# Fitting a minibinder to an archaeal DUF424 protein

The surface this binder covers, on a DUF424 domain-containing protein from Archaea, is mostly beta strand, bordered by loops and a stretch of helix. Aliphatic and aromatic side chains lie among polar and charged ones.

Target sequence: MYAKKHVKTIDDGSKRSVLALCDATVLGKVLEEGKVFLDLKTNAGFYNGTLVKPLQAQTMLEEALVDAHCSINAVGEKSVSCLAKALPSFKPEKTKSVQGVPHAHVYRV

The binder is a helical protein of 72 residues.

Starting sequence: SMVRRKIVSLVKRFPYLEGEEFDRGVAELISLLRQLKSKREAKEFLDEMREEFVDPKVFFAVVIAAEQLGLN

Predicted complex (target, then binder):
């Protein structure tokens, strides 16, 4: 899995961040199903940070989730599985799929 | 509405925005959202965008915009 953290400072000086997590096997693919378009080739830079093993990914997710303002963007079976383990309140029905590839968004604002 | 159509058009461009262009795109999104009739309408529209668009840059832009507009 690849993991990358993004941080932006907003107008009041506080920070918002996203931990982006993607299975290595799907990074670089363009996924399309109906009107849904997930372009992991154009957006490879959003995910292509550190290559991590499942335990490392789960630790990163747990640390990110301590910050109430860190959102999660996860793509792939392994990445979504790690998210579900790290976030007990994660609802499986929030997982979506494009060409059999699961993805999940956790918005924390 | 014309403002809503402008927002949708802008959101479709986000996958292709990098660096400073992304930051300017987010600023434009916030400006357009402020032109909606209320914060409630802006929040409802952002919630619709969250469900409709799966692109990671759209995801991040929505996170930033919601916070800067005080939307929860």
């Amino acid at each position: 899995m690849y993991a990358k953290k993004h941080v932006k400072t907003i107008d009041d000086g506080s920070k918002r961040s996203v931990l982006a997590l993607c299975d290595a096997t799907v990074l670089g693919k363009v996924l399309e199903e109906g009107k849904v378009f997930l372009d992991l080739k154009t957006n490879a830079g959003f995910y292509n940070g550190t290559l991590v093993k499942p335990l490392q990914a789960q630790t990163m997710l747990e640390e990110a989730l301590v910050d109430a303002h860190c959102s999660i963007n996860a793509v792939g079976e392994k990445s979504v599985s790690c998210l579900a383990k790290a976030l007990p309140s994660f609802k499986p029905e929030k997982t979506k799929s494009v060409q059999g590839v699961p993805h999940a968004h956790v918005y924390r604002v | 509405s014309m403002v809503r159509r402008k927002i949708v058009s802008l959101v479709k461009r986000f996958p292709y925005l990098e660096g400073e262009e992304f930051d300017r795109g987010v600023a434009e999104l916030i400006s357009l959202l402020r032109q909606l009739k209320s914060k409630r309408e802006a929040k409802e529209f952002l919630d619709e965008m969250r469900e409709e668009f799966v692109d990671p840059k759209v995801f991040f832009a929505v996170v930033i915009a919601a916070e800067q507009l005080g939307l929860n």

All structures and binding effects described here are computed predictions, not laboratory measurements. Each candidate carries one substitution in the binder and is compared with its parent, the best design up to that point.

## Helix 4 and its approach

What happens when D55T changes the loop leading into helix 4? Predicted binding is weaker. The binder's D55 forms a hydrogen bond with target N43, and with threonine the model cannot place the binder reliably. Threonine can also form hydrogen bonds, but its hydroxyl probably lacks the reach or geometry of the carboxylate.

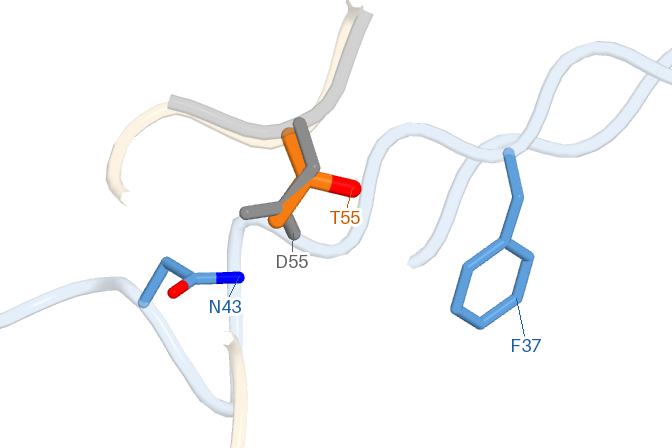
D55T beside target F37 and N43, with the old side chain in gray, the new one in orange and target residues in blue. Dashes in these pictures mark polar contacts in a single prediction; only those that persist from model to model count as bonds in the text.

How does I64L, in helix 4, fare? This candidate is more likely to bind, by the model, and becomes the parent. Both isomers lie against target K8, so that contact does not explain the gain. Leucine, which branches farther from the backbone, may simply suit the helix better.

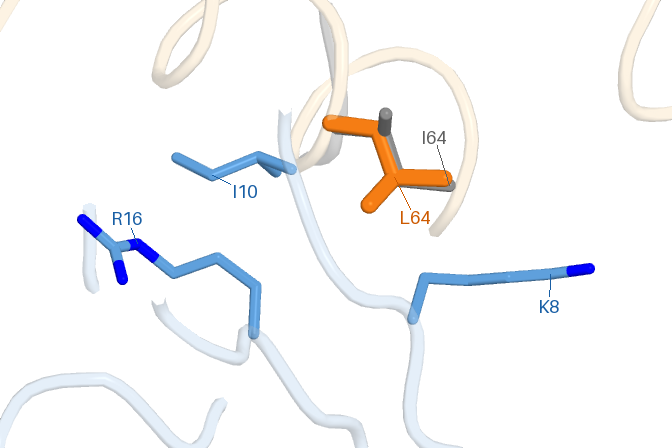
I64L with target K8, I10 and R16.

What does F60I do, one turn earlier? It is predicted to impair binding severely. The binder's F60 rests on target H6, K8, S17, V18 and F46, while the isoleucine version has no dependable docked position. A short, branched side chain probably cannot cover the same patch.

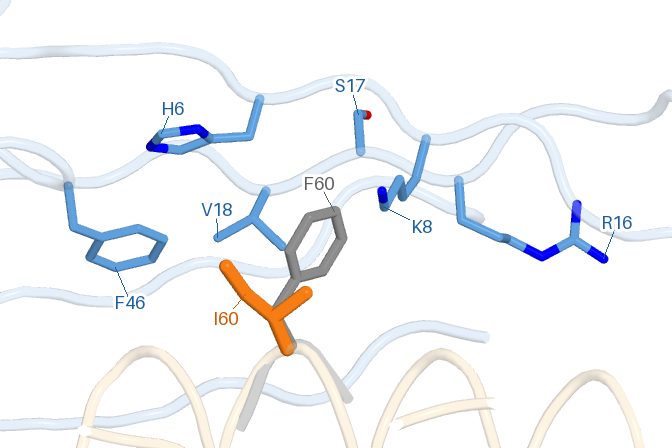
F60I among target H6, K8, R16, S17, V18 and F46.

And F60M, at the same site? This candidate is far inferior by the score, and its placement is uncertain. Methionine is longer and more flexible than isoleucine, which suggests that the patch around target H6 and V18 needs the breadth of a ring as well as hydrophobicity.

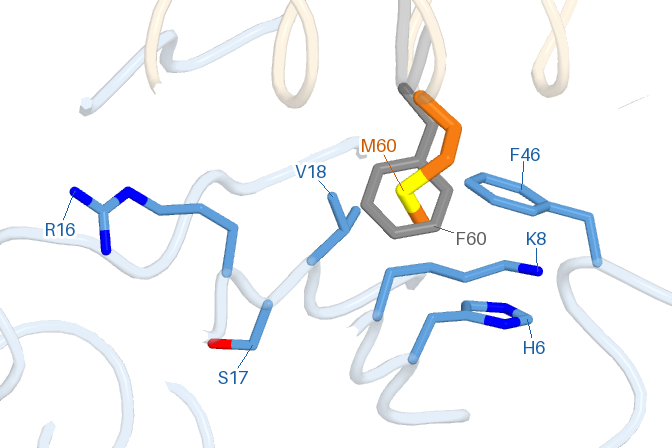
F60M and the surrounding target residues, including H6, K8, V18 and F46.

What follows from R50F in helix 3? The model makes this candidate less likely to bind. The binder's R50 leans on target Y107, but no convincing complex emerges with phenylalanine. Arginine's flexible chain and positive tip may meet the tyrosine in a way that a rigid, neutral ring cannot.

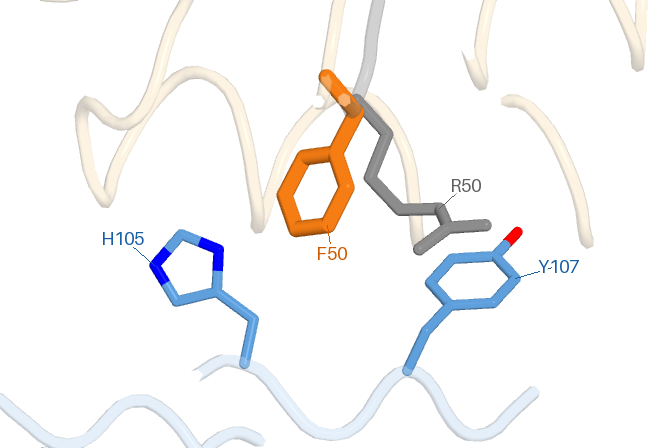
R50F near target H105 and Y107.

## The ends and middle of helix 4

What is the effect of adding a charge with Q68E? It weakens predicted binding. In the parent, Q68 forms hydrogen bonds with target D11, including its backbone. Glutamate stays in contact but loses those bonds and sets one negative charge beside another, a likely source of repulsion. The binder's N72 also loses touch with target V109.

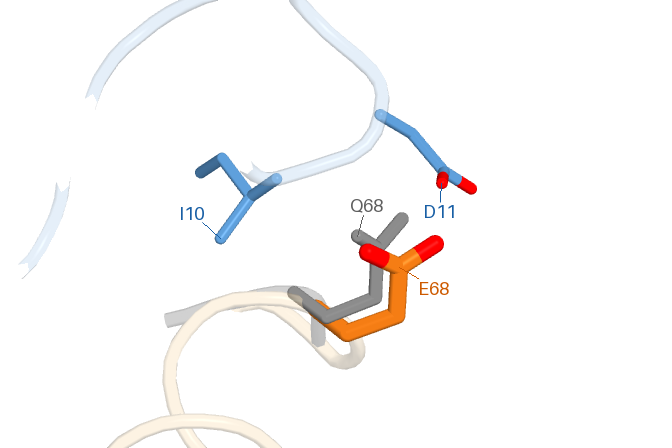
Q68E next to target I10 and D11.

How does K57S, near the other end of the helix, compare? It is inferior by the score. The binder's K57 only grazes target N43, yet serine leaves the binding arrangement unresolved. So faint a contact does not account for the loss.

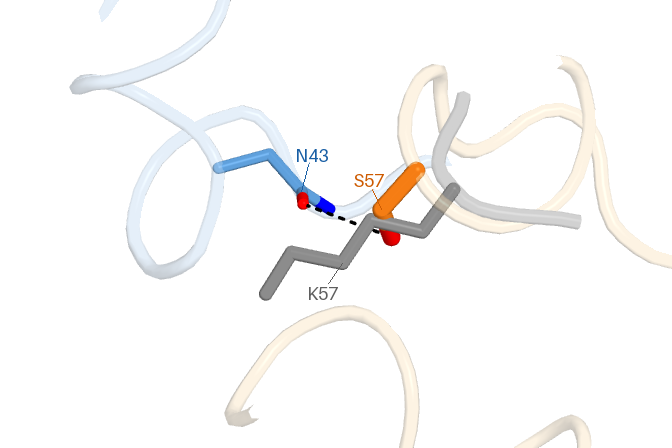
K57S with target N43.

What if L64D puts an acid in the middle of the helix? Predicted binding is much weaker. The parent's leucine rests against target K8, and although aspartate could in principle pair with that lysine, the model finds no trustworthy fit. The position probably favors nonpolar contact with the lysine's hydrocarbon stem, and aspartate is also a poor helix former.

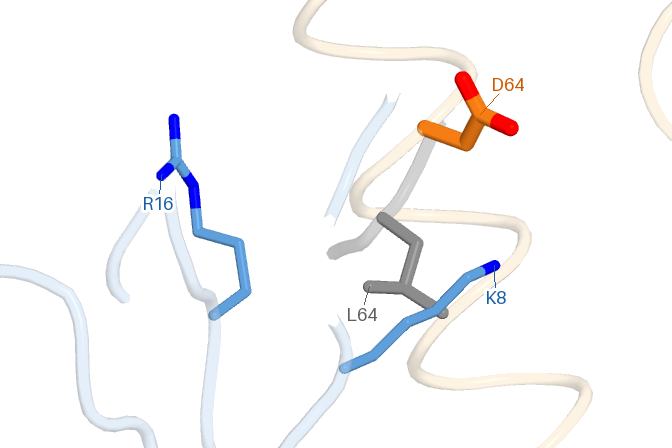
L64D alongside target K8 and R16.

## Helix 3 and the target's strands

What comes of M49L in helix 3? It is predicted to improve binding, and joins I64L in the parent. Neither side chain keeps a consistent contact with the target, so the interface offers no direct explanation. Leucine may help the binder's own helices fit together.

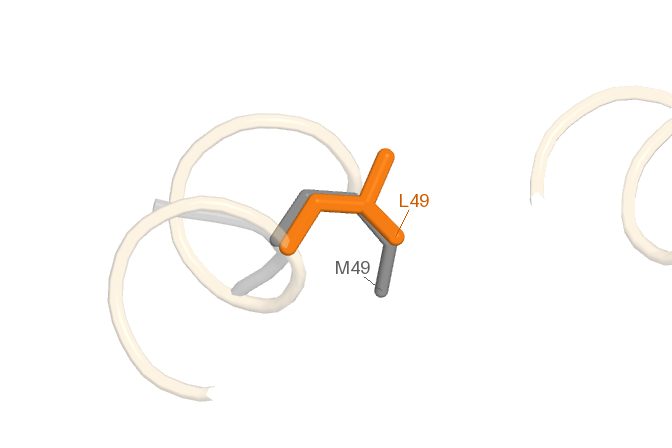
M49L, with no target residue near enough to be drawn.

How does the interface respond to F59I in helix 4? The candidate is far less likely to bind, by the model. The binder's F59 sits among target V18, S71, I72, N73, H105 and Y107, and with isoleucine no reliable complex is found. The ring appears to span neighboring strands in a way the smaller residue cannot.

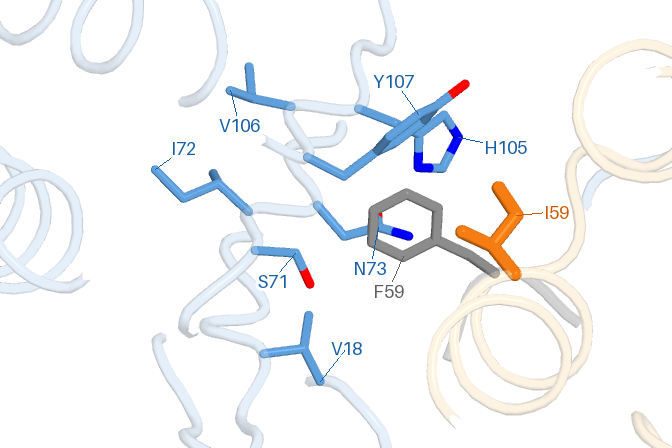
F59I amid target V18, S71, I72, N73, H105, V106 and Y107.

## Around the two ends of the target chain

What does N72Y do at the binder's C terminus? Predicted binding is weaker than the parent's. Tyrosine settles against target V109, which asparagine only brushes. However, binder Y16 leaves target T42, binder F60 leaves target S17, and binder Q68 loses its hydrogen bond to the backbone of target D11. The local gain may come at the cost of the wider fit.

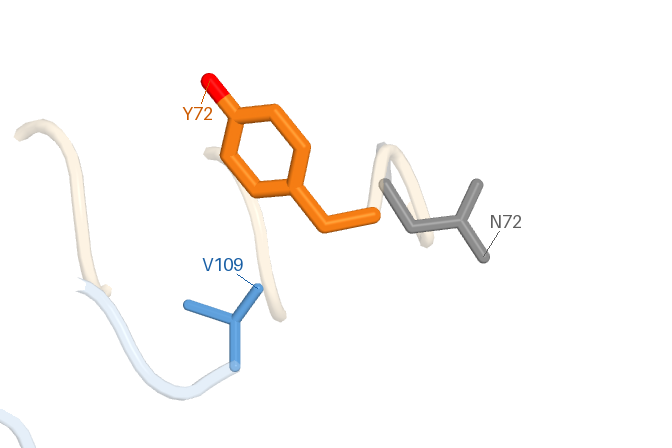
N72Y beside target V109.

What about D23H in helix 2? This substitution is predicted to impair binding greatly. The binder's D23 makes a salt bridge with target K8, and with histidine the model cannot settle on a placement. A mostly neutral ring is presumably a poor replacement for the lysine's negative partner.

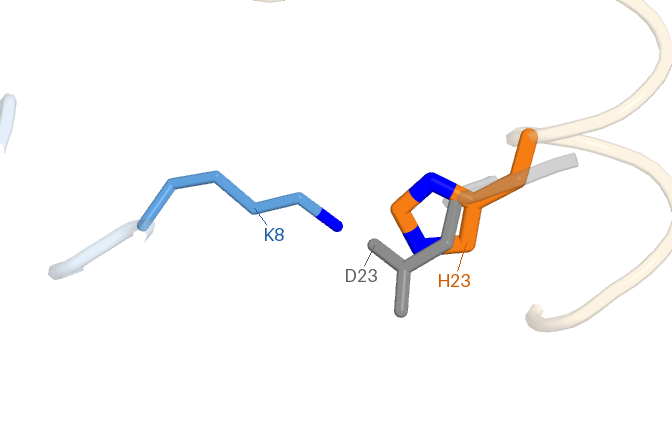
D23H with target K8.

What happens when E67W brings a bulky ring to helix 4? Predicted binding is about unchanged. The parent's glutamate touches target I10 and forms a salt bridge with target R16. Tryptophan gives up the bridge but still touches both, reaches target S17 and V109, and donates a hydrogen bond to the backbone of target R108. Meanwhile, binder Y16, F22 and F59 lose contact with target T42, K8 and Y107, respectively. Gains and losses seem to cancel, and the parent is kept.

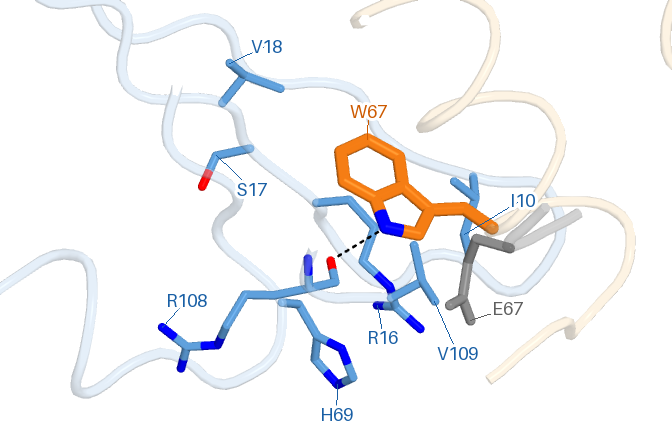
E67W among target residues including I10, R16, S17, R108 and V109.

How does shortening an amide with Q68N turn out? The candidate is roughly level by the score and is not adopted. Asparagine loses glutamine's hydrogen bonds to target D11 and only skims that residue and target I10. Those bonds therefore seem dispensable, which points to charge as the likelier trouble with Q68E.

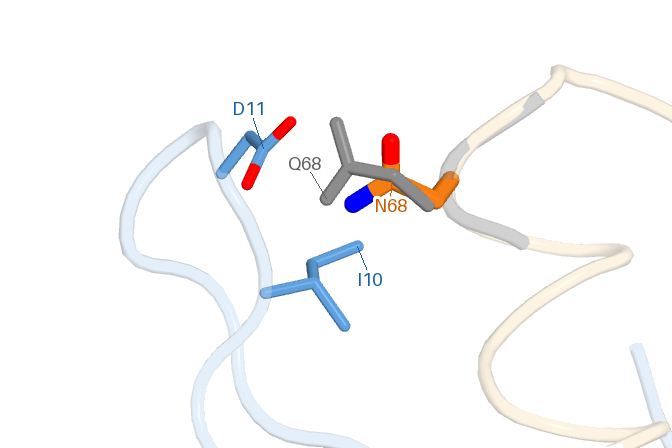
Q68N near target I10 and D11.

## Helices 3 and 4 against the sheet

What does F60V do to the parent? It makes predicted binding much weaker. With valine in place of the ring that covers target H6, K8, S17, V18 and F46, the binder has no well-defined position. Together with isoleucine and methionine, this suggests that nonpolar character alone is not enough here.

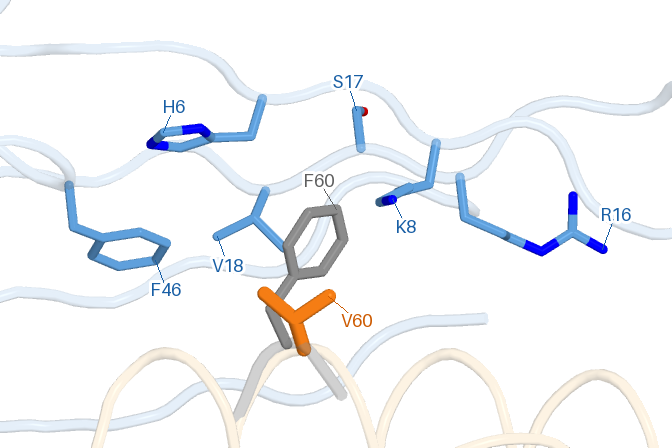
F60V facing target H6, K8, R16, S17, V18 and F46.

How does R50F fare now that the parent carries M49L next door? It is far inferior by the score. Arginine still lies against target Y107, and phenylalanine again leaves the complex in doubt. The preference for arginine holds with either neighbor, though the contacts do not say why the penalty is larger here.

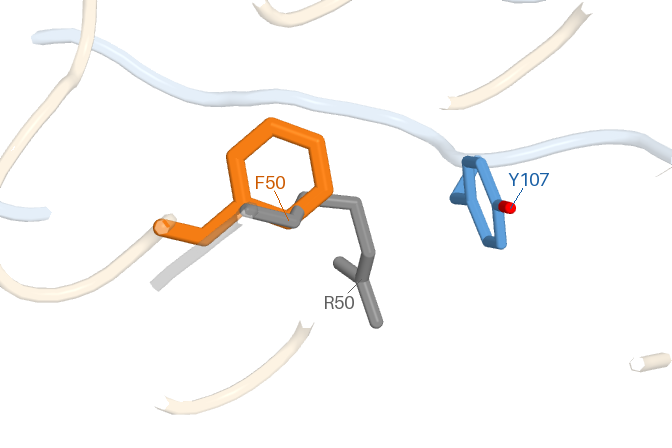
R50F beside target Y107.

What results when E67A trims a side chain to a methyl group? Predicted binding is much stronger, and this candidate becomes the parent. Alanine loses the salt bridge to target R16 but keeps contact with it and with target I10. Binder F60 now also reaches target V7 and R16, and binder V63 meets target R16. A small, helix-favoring residue plausibly lets its neighbors seat more closely than either glutamate or tryptophan allows.

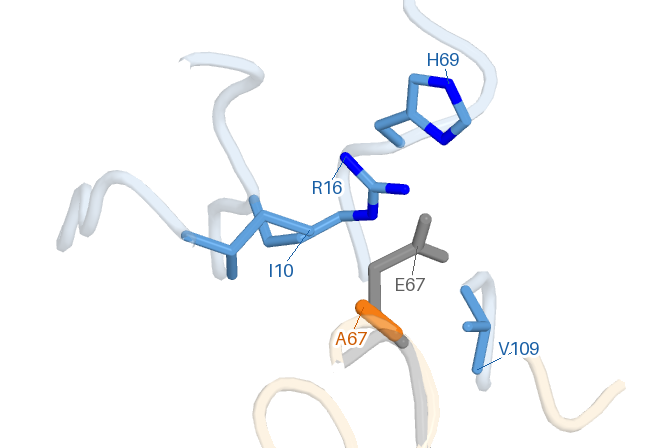
E67A with target I10, R16, H69 and V109.

What if V63E introduces an acid one turn away? The candidate is much less likely to bind, by the model. Valine touches target R16 and Y107, whereas glutamate keeps only the tyrosine and makes no salt bridge with the arginine. Binder N72 picks up target V109, but binder F60 loses target V7 and R16, and binder Y16 loses target T42. A longer, charged side chain probably disrupts the close fit.

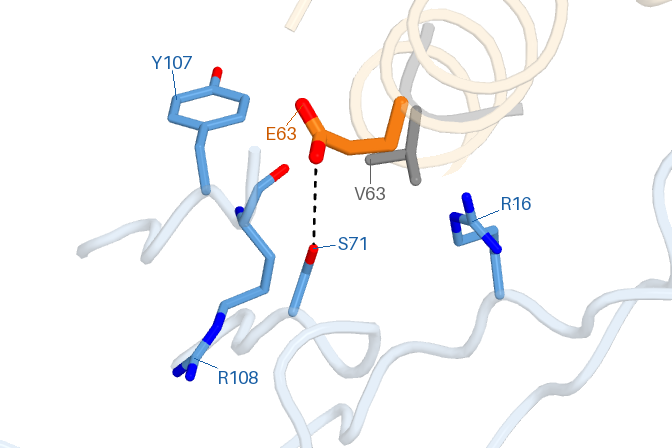
V63E among target R16, S71, Y107 and R108.

What is the effect of removing a charge from helix 3 with E51Q? It is predicted to leave binding much the same, so the parent stays. The salt bridge to target K96 dwindles to a glancing contact. That pair apparently contributes little, perhaps because water competes for both charges.

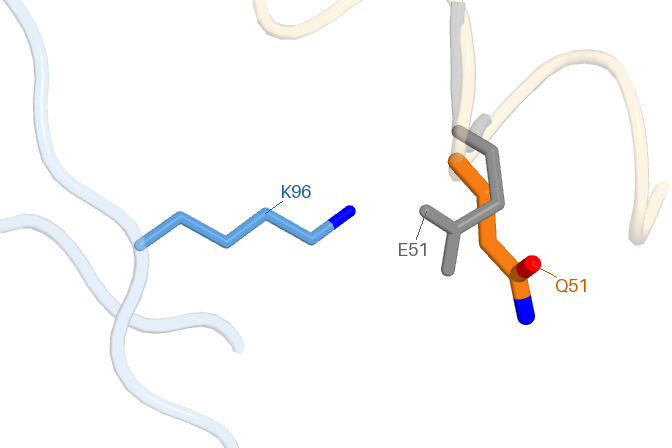
E51Q next to target K96.

## What this surface asks of a binder

The best design in the series combines M49L, I64L and E67A. It is far superior to the start by the score, and its interface is modelled with confidence.

Its sequence: SMVRRKIVSLVKRFPYLEGEEFDRGVAELISLLRQLKSKREAKEFLDELREEFVDPKVFFAVVLAAAQLGLN

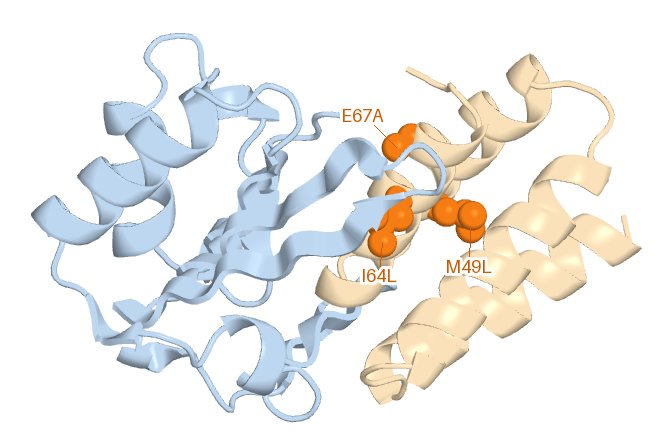
The whole complex, with the target in pale blue, the binder in pale orange and the side chains that differ from the start as orange spheres.

The predictions favor an interface carried by binder helix 4, with the rings of F59 and F60 laid against the target's strands. Every nonaromatic replacement tried at those positions is heavily penalized. Farther along the helix, they favor valine at 63, leucine at 64 and a small alanine at 67. In helix 3, leucine is preferred to methionine at 49 despite having no steady contact with the target.

Around that center, the model prefers binder D23 paired with target K8, binder D55 bonded to target N43, and binder R50 against target Y107. It also prefers lysine to serine at binder position 57, which touches target F46 in the best design. The binder's E51 and Q68 are more forgiving, accepting glutamine and asparagine, respectively.

The predictions argue against acids at binder positions 63, 64 and 68, even where a positive target residue is close. They also give no reward for bulky rings at 67 or 72, which add local contacts while others are lost across the interface.